How does an antibody grip a surface that mixes positive and negative charge? The site in question, on a bacterial GIY-YIG nuclease family protein, sets aspartates and glutamates among lysines and an arginine, with a few nonpolar side chains between them. A binder has to displace water from these helices and loops while offering suitable partners in return.

The target sequence is: MNIIFDEHEFSLPTRIAEWEPPKKPGLYVILKADLSSSPIPLKPIYFGQTRNFAERGFLKSHENYKYWVKEAGSEDSIFIAIYIMLGSIEEERKTMEDDLIAKYRPVCN

The starting binder, an antibody Fv, is: VH: QVKLVESGGGVVQPGRSLRLSCEASGFSVSTSYMHWVRQAPGKGLEWVAVIAGPKGYIYYADSVKGRFTISRDNSKNTVFMQMDSLRAEDTAVYYCHRLEKREGTILDYWGQGTLVTVSS VL: DIQMTQSPSTLSASVGDRVTITCRASQFIYGNLAWYQQKPGKAPKLLIYKIDNLQSGVPSRFSGSGSETHFTLTISSLQPDDVATYYCQESVKMPVTFGQGTKVEIK

This is the structural model for those sequences.
Amino acid sequence: MNIIFDEHEFSLPTRIAEWEPPKKPGLYVILKADLSSSPIPLKPIYFGQTRNFAERGFLKSHENYKYWVKEAGSEDSIFIAIYIMLGSIEEERKTMEDDLIAKYRPVCN
Amino acid sequence: QVKLVESGGGVVQPGRSLRLSCEASGFSVSTSYMHWVRQAPGKGLEWVAVIAGPKGYIYYADSVKGRFTISRDNSKNTVFMQMDSLRAEDTAVYYCHRLEKREGTILDYWGQGTLVTVSS
Amino acid sequence: DIQMTQSPSTLSASVGDRVTITCRASQFIYGNLAWYQQKPGKAPKLLIYKIDNLQSGVPSRFSGSGSETHFTLTISSLQPDDVATYYCQESVKMPVTFGQGTKVEIK
């Protein structure tokens, strides 16, 4: 089941350890378990953007990675979902990212 | 070059209204995170309000909620704060503040402030 | 809301002294800690962001450290130009919270 943020359909959430990054631009959301969330029991803790999901690797070099681990409880408890934006420029991706951050106010941004 | 210029401050009686303006240059307010921060004479900094992102999500400090209204006019590249039902404790220098976190950096810009004095 | 508590409220030191200001957050702030310098009649100026990153144009005698909820601003050798009030700020999410300030004076 794909996850929806601000009427945008992100991919099915996947554990970050099992995630295979596509060579495509777009937005990503880092998620943790949250039993109060519906219909999917996950809540956003970070939104980001990239010109190439594969360029970032497994995100372990991200400056906020240690905060994602702390908030989720372990590396194995971190989930990711993506929104592919073929042909997008950086300004378009940052504009959407800024709205998502302003709306959801994730703790790790 | 990024610049923020506040205006609209002055001396008013309690219960009256003022409208502050913050004119921006070097970037667009329409997609930015724009805050008001105030400082009472001899006191510290107090965050007041924000209008954030392209859709303009708005949040207020509890001390001003219901009395102050933040807005923006993208054609003028200007952020406003309508301040109604002013009280003596609203006396402060009001700063326009751009604060946007980016991966590996931060966008942090301040105006020089405009003084609001609420006195009978 | 997050409470930010600075100490000391006022600090008096000699030129050349090492100066340390502390800031405590009431909860975890995910590294979203900044330090500002404010001189009388001026807007605040960003010194340090994300705990320990020195802003461009800020003298290298300024440094930041800390983790979780306890943070420190250090001036390695106090200069006359450093007479100012210093604020810590958290920006985890809106609203943003400032510490109450620390006034630094020369003896």

Every structure and every shift in binding here comes from computation, not from an experiment. Numbering is sequential along each chain. Binder residues are marked heavy or light, and all others belong to the target. Each design builds on the current lead, the best so far, which is initially the starting antibody.

Versus the current lead, V to L at light position 92 is predicted to bind far worse. The valine, in CDR-L3, rests against target V107. Leucine is only one carbon larger and may crowd that spot, but the variant has no reliable modelled pose to confirm this.

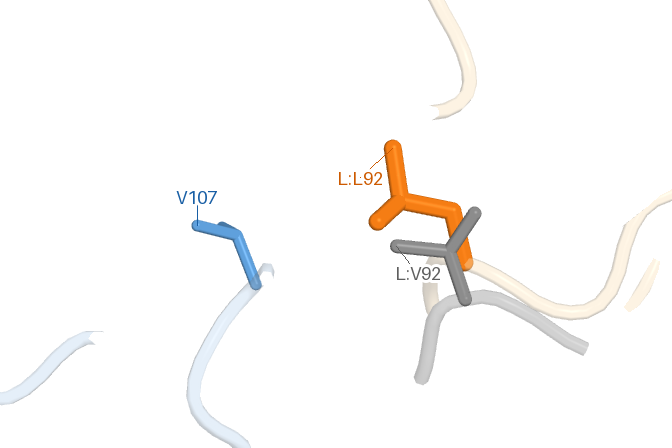
V to L at light position 92 beside target V107, with the old side chain gray, the new one orange and the target blue. Only one of the repeated predictions is pictured each time, with dashes for its possible hydrogen bonds; the text counts only contacts that most of the models share.

Pairing Y to M at heavy position 59 with F to R at light position 28 greatly weakens predicted binding. Heavy Y59, in CDR-H2, hydrogen bonds to the backbone of A102 and leans on R105, while light F28, in CDR-L1, lies against Y67 and K70. Two rings disappear together and the new complex is uncertain, so neither substitution can be singled out.

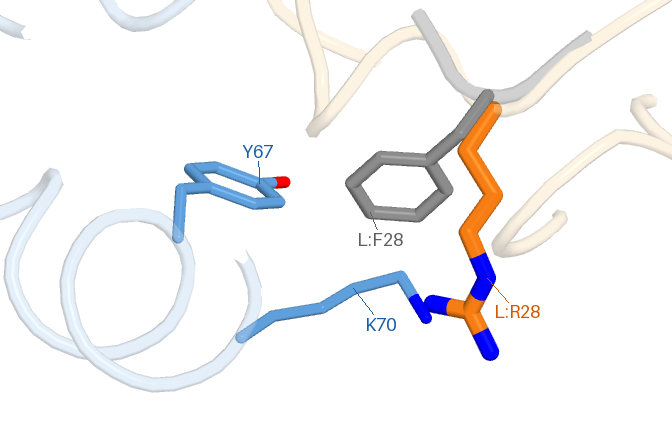
F to R at light position 28, overlaid on the earlier pose near target Y67 and K70.

Following Y to V at heavy position 59 and G to T at light position 31, computed affinity falls far below the lead's. Valine has no hydroxyl to offer the A102 backbone, and threonine adds bulk where light G31 grazes Y67. Either could matter, but the variant cannot be placed with confidence.

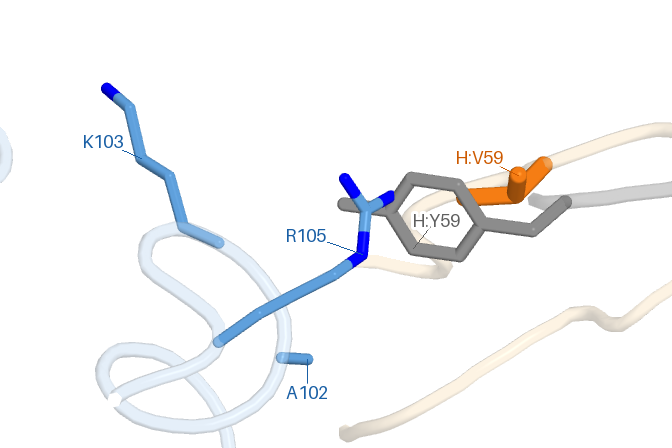
Y to V at heavy position 59, with target A102, K103 and R105.

If E to P is introduced at heavy position 103, the predicted verdict is an improvement. This CDR-H3 glutamate hydrogen bonds to H62 and sits against it, whereas proline merely brushes E63, so the contacts do not explain the gain. Proline may stiffen the loop, or removing an acid near E63 may help. The substitution is carried forward.

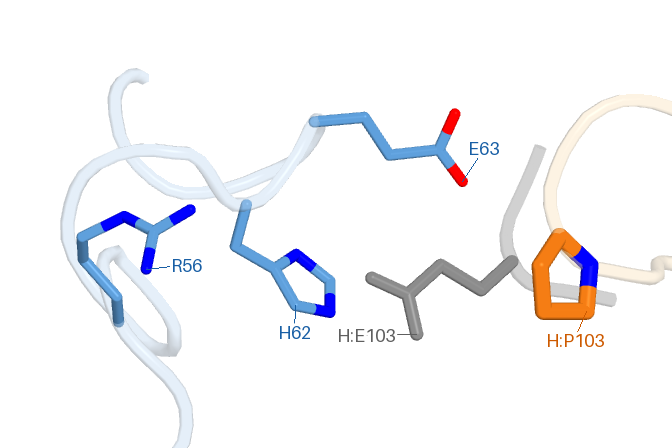
E to P at heavy position 103, with target R56, H62 and E63.

All told, the variant with Y to Q at heavy position 57 is expected to bind far more weakly than the new lead. The CDR-H2 tyrosine spans D99, A102 and K103 on a target helix. Glutamine keeps only the latter two, and light M94 also loses its packing against R105. A broad ring probably covers this helix better than a flexible amide.

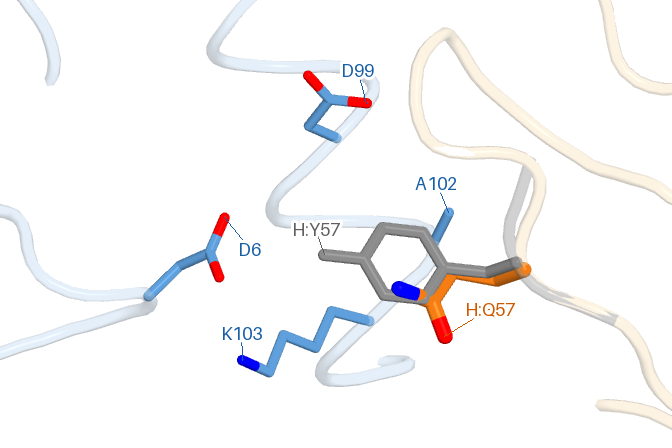
Y to Q at heavy position 57, with target D6, D99, A102 and K103.

Against the current lead, T to L at heavy position 31 plus R to L at heavy position 102 binds worse in the prediction. Heavy position 31 only skims D98 with either side chain. Heavy R102 sits close to the like-charged K94, and its replacement finds no lasting contact. Any relief from repulsion seems to be outweighed, perhaps because leucine suits these polar surroundings poorly.

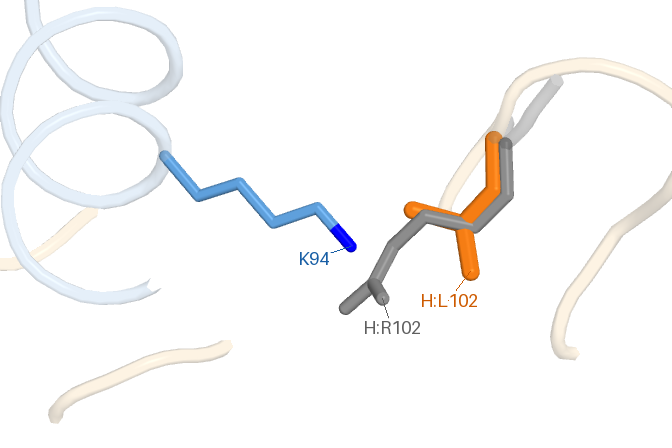
R to L at heavy position 102, with target K94.

In CDR-L1, Y to R at light position 30 sharply weakens modelled binding. The tyrosine nestles among Y67, E71, V107 and C108 and hydrogen bonds to E71. Arginine keeps most of that packing and forms a salt bridge with E71, while light N32 gains a bond to the N109 backbone and light K93 leaves R105. The new charge pair apparently cannot replace the fit of a rigid ring.

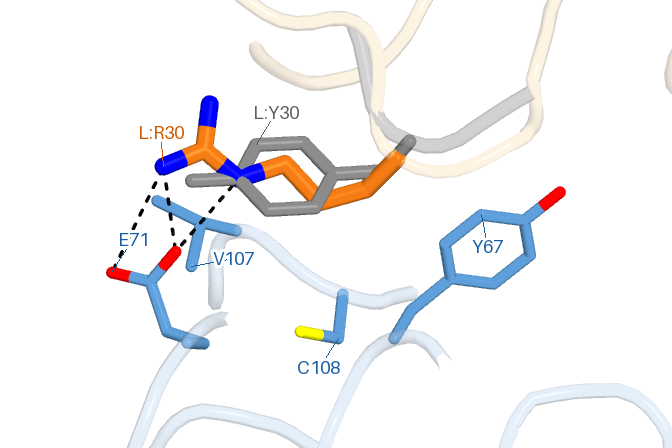
Y to R at light position 30, with target Y67, E71, V107 and C108.

Predicted affinity after Y to R at heavy position 59 drops steeply relative to the lead. Arginine still lies against target R105, but it brings two positive charges together and gives up the hydrogen bond to the A102 backbone. Elsewhere, heavy P54 gains packing against D98 and light M94 loses it against R105. Repulsion plausibly adds to the cost of removing tyrosine.

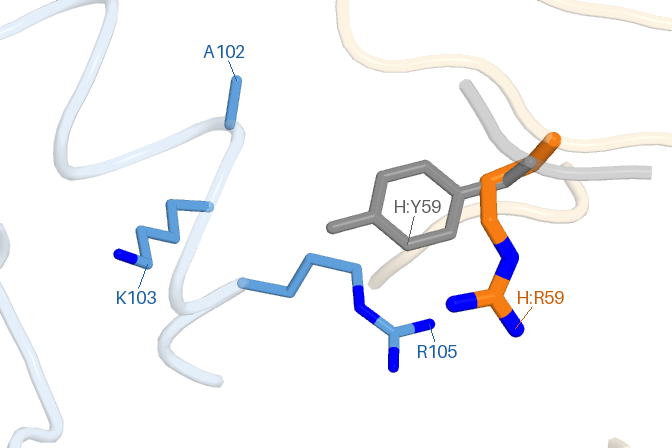
Y to R at heavy position 59, with target A102, K103 and R105.

If heavy position 59 goes from Y to A, the computed verdict is severe impairment. Alanine holds no stable contact, and its neighbours suffer too: heavy Y33 loses its bond to the D98 backbone, and heavy Y57 comes away from D99 and K103. This suggests that heavy Y59 both grips the target and supports the other tyrosines.

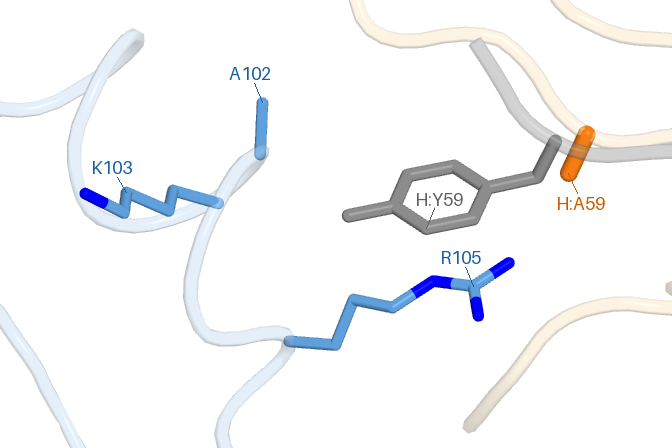
Y to A at heavy position 59, with target A102, K103 and R105.

Overall, the design with E to Q at heavy position 100 is predicted to bind more strongly. This CDR-H3 glutamate has no consistent partner in the lead, and in the starting model it lies near the similarly negative D98. Glutamine has almost the same shape, but its neutral amide hydrogen bonds to D98, probably turning an awkward neighbour into a useful one. It joins heavy P103 in the lead.

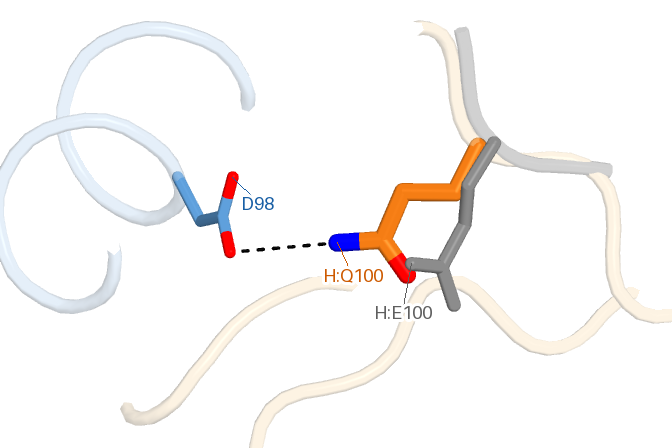
E to Q at heavy position 100, with target D98.

Compared with that lead, P to G at heavy position 103 with F to Y at light position 28 is modelled to bind about equally well. Glycine still brushes E63, and the new ring still covers Y67 and K70. Other contacts reshuffle: E63 loses its bonds to heavy G104 and light K50, while heavy R102 pairs with E91 and light K50 with N64. The tolerance for glycine hints that losing glutamate mattered more than proline's stiffness, though the second substitution clouds this. The lead stays unchanged.

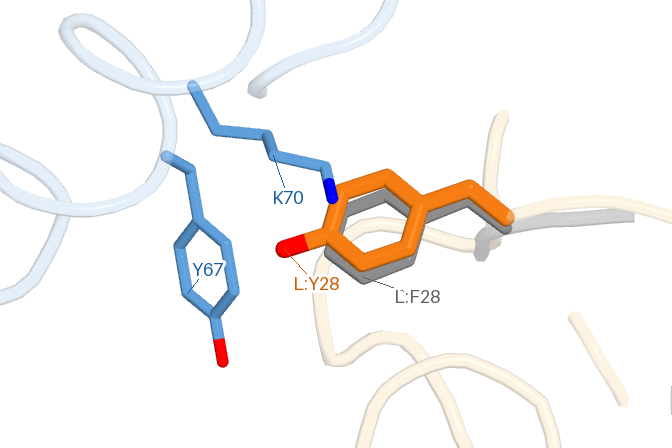
F to Y at light position 28, with target Y67 and K70.

In CDR-H3, G to A at heavy position 104 leaves predicted binding essentially as is. Both residues hydrogen bond to E63 through their backbone, so the added methyl seems to matter little. The lead keeps glycine.

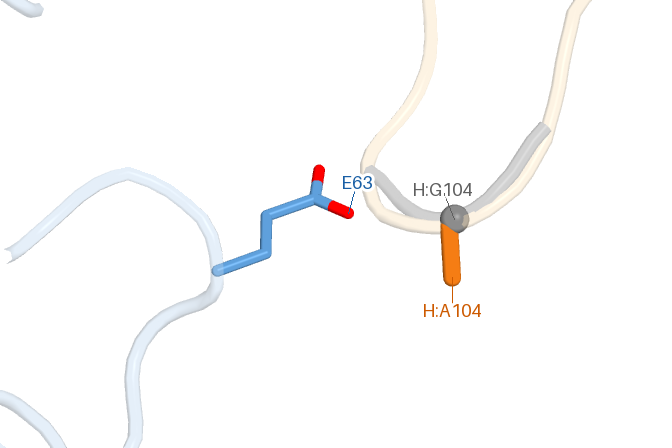
G to A at heavy position 104, with target E63.

With Y to K at heavy position 57 and G to N at light position 31, expected affinity decreases greatly. Lysine retains only A102 of the tyrosine's three partners. Asparagine gains a hydrogen bond to N64 and settles against Y67, but light Y30, K93 and M94 each lose a contact. The result fits a need for the ring at heavy position 57 without isolating it.

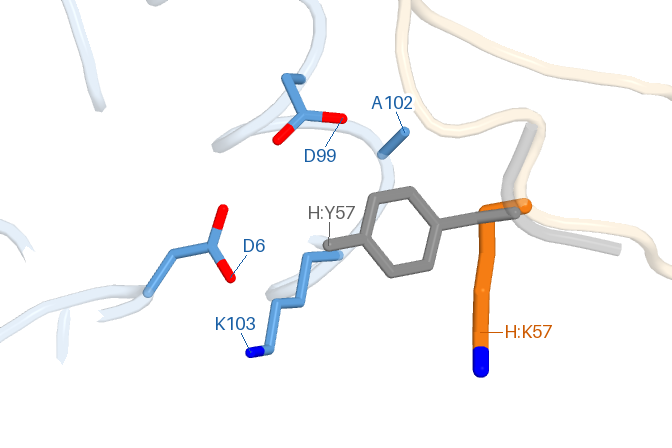
Y to K at heavy position 57, with target D6, D99, A102 and K103.

If Y to L at heavy position 33 is combined with I to G at light position 51, the prediction is impaired binding. Heavy Y33, in CDR-H1, lies on D98 and A102 and hydrogen bonds to their backbone, while light I51 has just a glancing contact with Y67. Neither replacement engages the target consistently. The tyrosine looks like the larger loss, although glycine could also loosen CDR-L2.

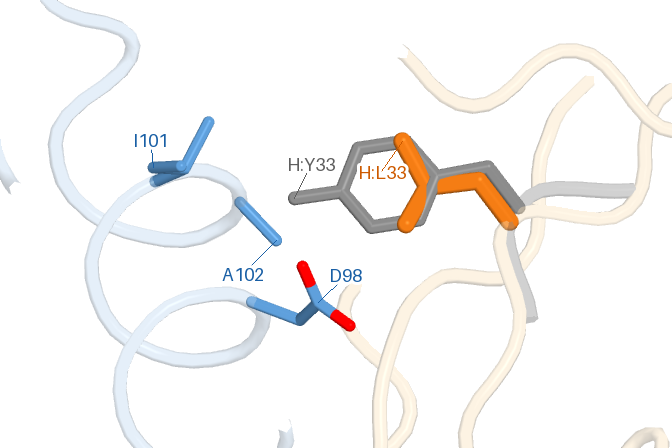
Y to L at heavy position 33, with target D98, I101 and A102.

Taken together, G to Y at heavy position 53 and Y to Q at heavy position 57 give far weaker computed binding. The glycine sits just within reach of D99, where a ring may not fit, but no dependable pose emerges. Glutamine at heavy position 57 already fares badly alone, so the new tyrosine's role is unclear.

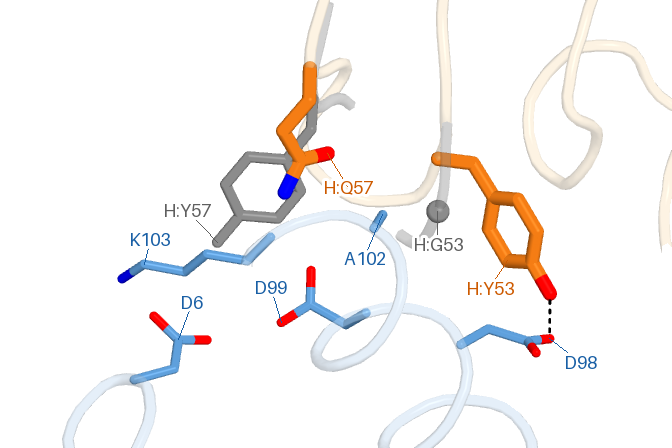
G to Y at heavy position 53 and Y to Q at heavy position 57, with target D6, D98, D99, A102 and K103.

Versus the current lead, P to K at heavy position 54 with P to T at light position 95 is predicted to bind better. Heavy P54 rests on target T95 and D99; lysine keeps the first contact and hydrogen bonds to D99 through its own backbone. That makes chemical sense, since lysine has the backbone NH that proline lacks.

Light position 95 makes no lasting contact either way, but could influence the shape of CDR-L3. Elsewhere, heavy K55 adds packing against D6, light K93 reaches V107 and light N32 bonds to the N109 backbone, while heavy Y33 and Y59 each shed a hydrogen bond. Neither substitution can take sole credit, and both are carried forward.

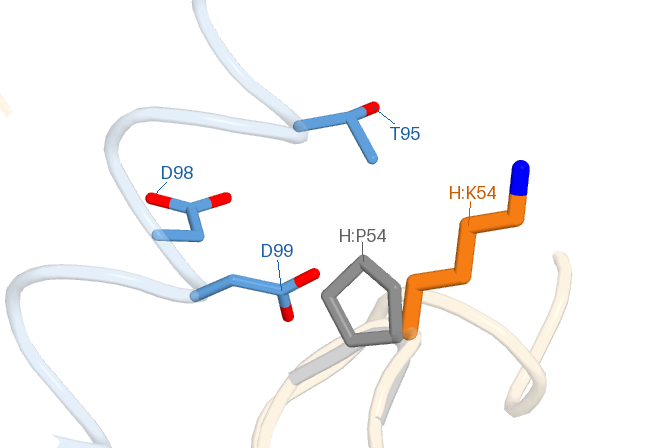
P to K at heavy position 54, with target T95, D98 and D99.

Combining Y to K at heavy position 33 with G to M at light position 31 weakens predicted binding. Methionine lies against E63 and Y67, where glycine hardly reaches, but lysine abandons the tyrosine's hold on D98 and A102. A positive charge near an acid appears to be no guarantee of a salt bridge.

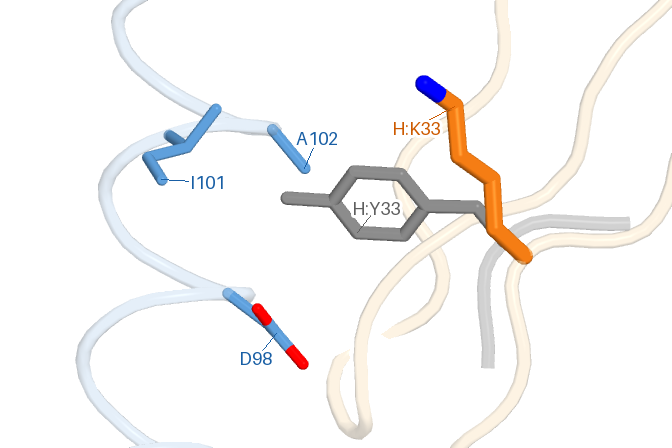
Y to K at heavy position 33, with target D98, I101 and A102.

The best design overall carries P to K at heavy position 54, E to Q at heavy position 100, E to P at heavy position 103 and P to T at light position 95. It has a confidently modelled interface and is predicted to bind far better than the starting antibody.

Its sequence is: VH: QVKLVESGGGVVQPGRSLRLSCEASGFSVSTSYMHWVRQAPGKGLEWVAVIAGKKGYIYYADSVKGRFTISRDNSKNTVFMQMDSLRAEDTAVYYCHRLQKRPGTILDYWGQGTLVTVSS VL: DIQMTQSPSTLSASVGDRVTITCRASQFIYGNLAWYQQKPGKAPKLLIYKIDNLQSGVPSRFSGSGSETHFTLTISSLQPDDVATYYCQESVKMTVTFGQGTKVEIK

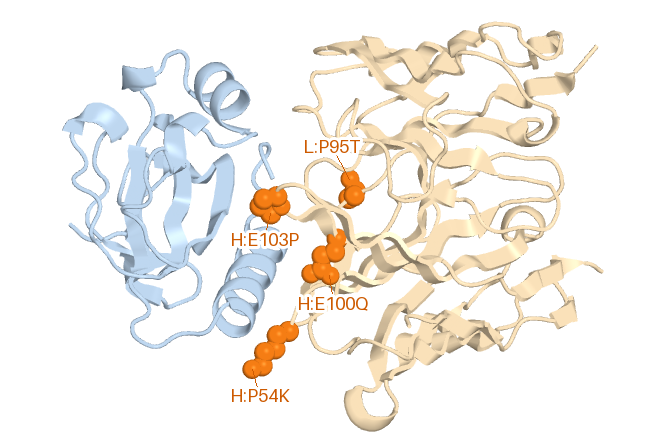
The final complex, with the target pale blue, the binder pale orange and side chains that differ from the start as orange spheres.

For this target, the predictions favor an interface carried by aromatic rings. Heavy Y33, Y57 and Y59 cover the helix from D98 to K103, two of them hydrogen bonding to its backbone, while light Y30 fills the patch among Y67, E71, V107 and C108. Every design that replaces one of these does worse, although heavy Y33 is never changed alone. Light position 28 appears to accept phenylalanine or tyrosine, and light position 92 prefers valine to leucine.

Around those rings, the predictions favor hydrogen bond donors facing the target's acids: glutamine at heavy position 100 for D98, and probably a free backbone NH at heavy position 54 for D99. Heavy position 103 does well with proline and seems to tolerate glycine, and heavy position 104 takes glycine or alanine. They argue against glutamate at heavy positions 100 and 103, and against trading a well-seated tyrosine for a charged side chain, even when a salt bridge is on offer.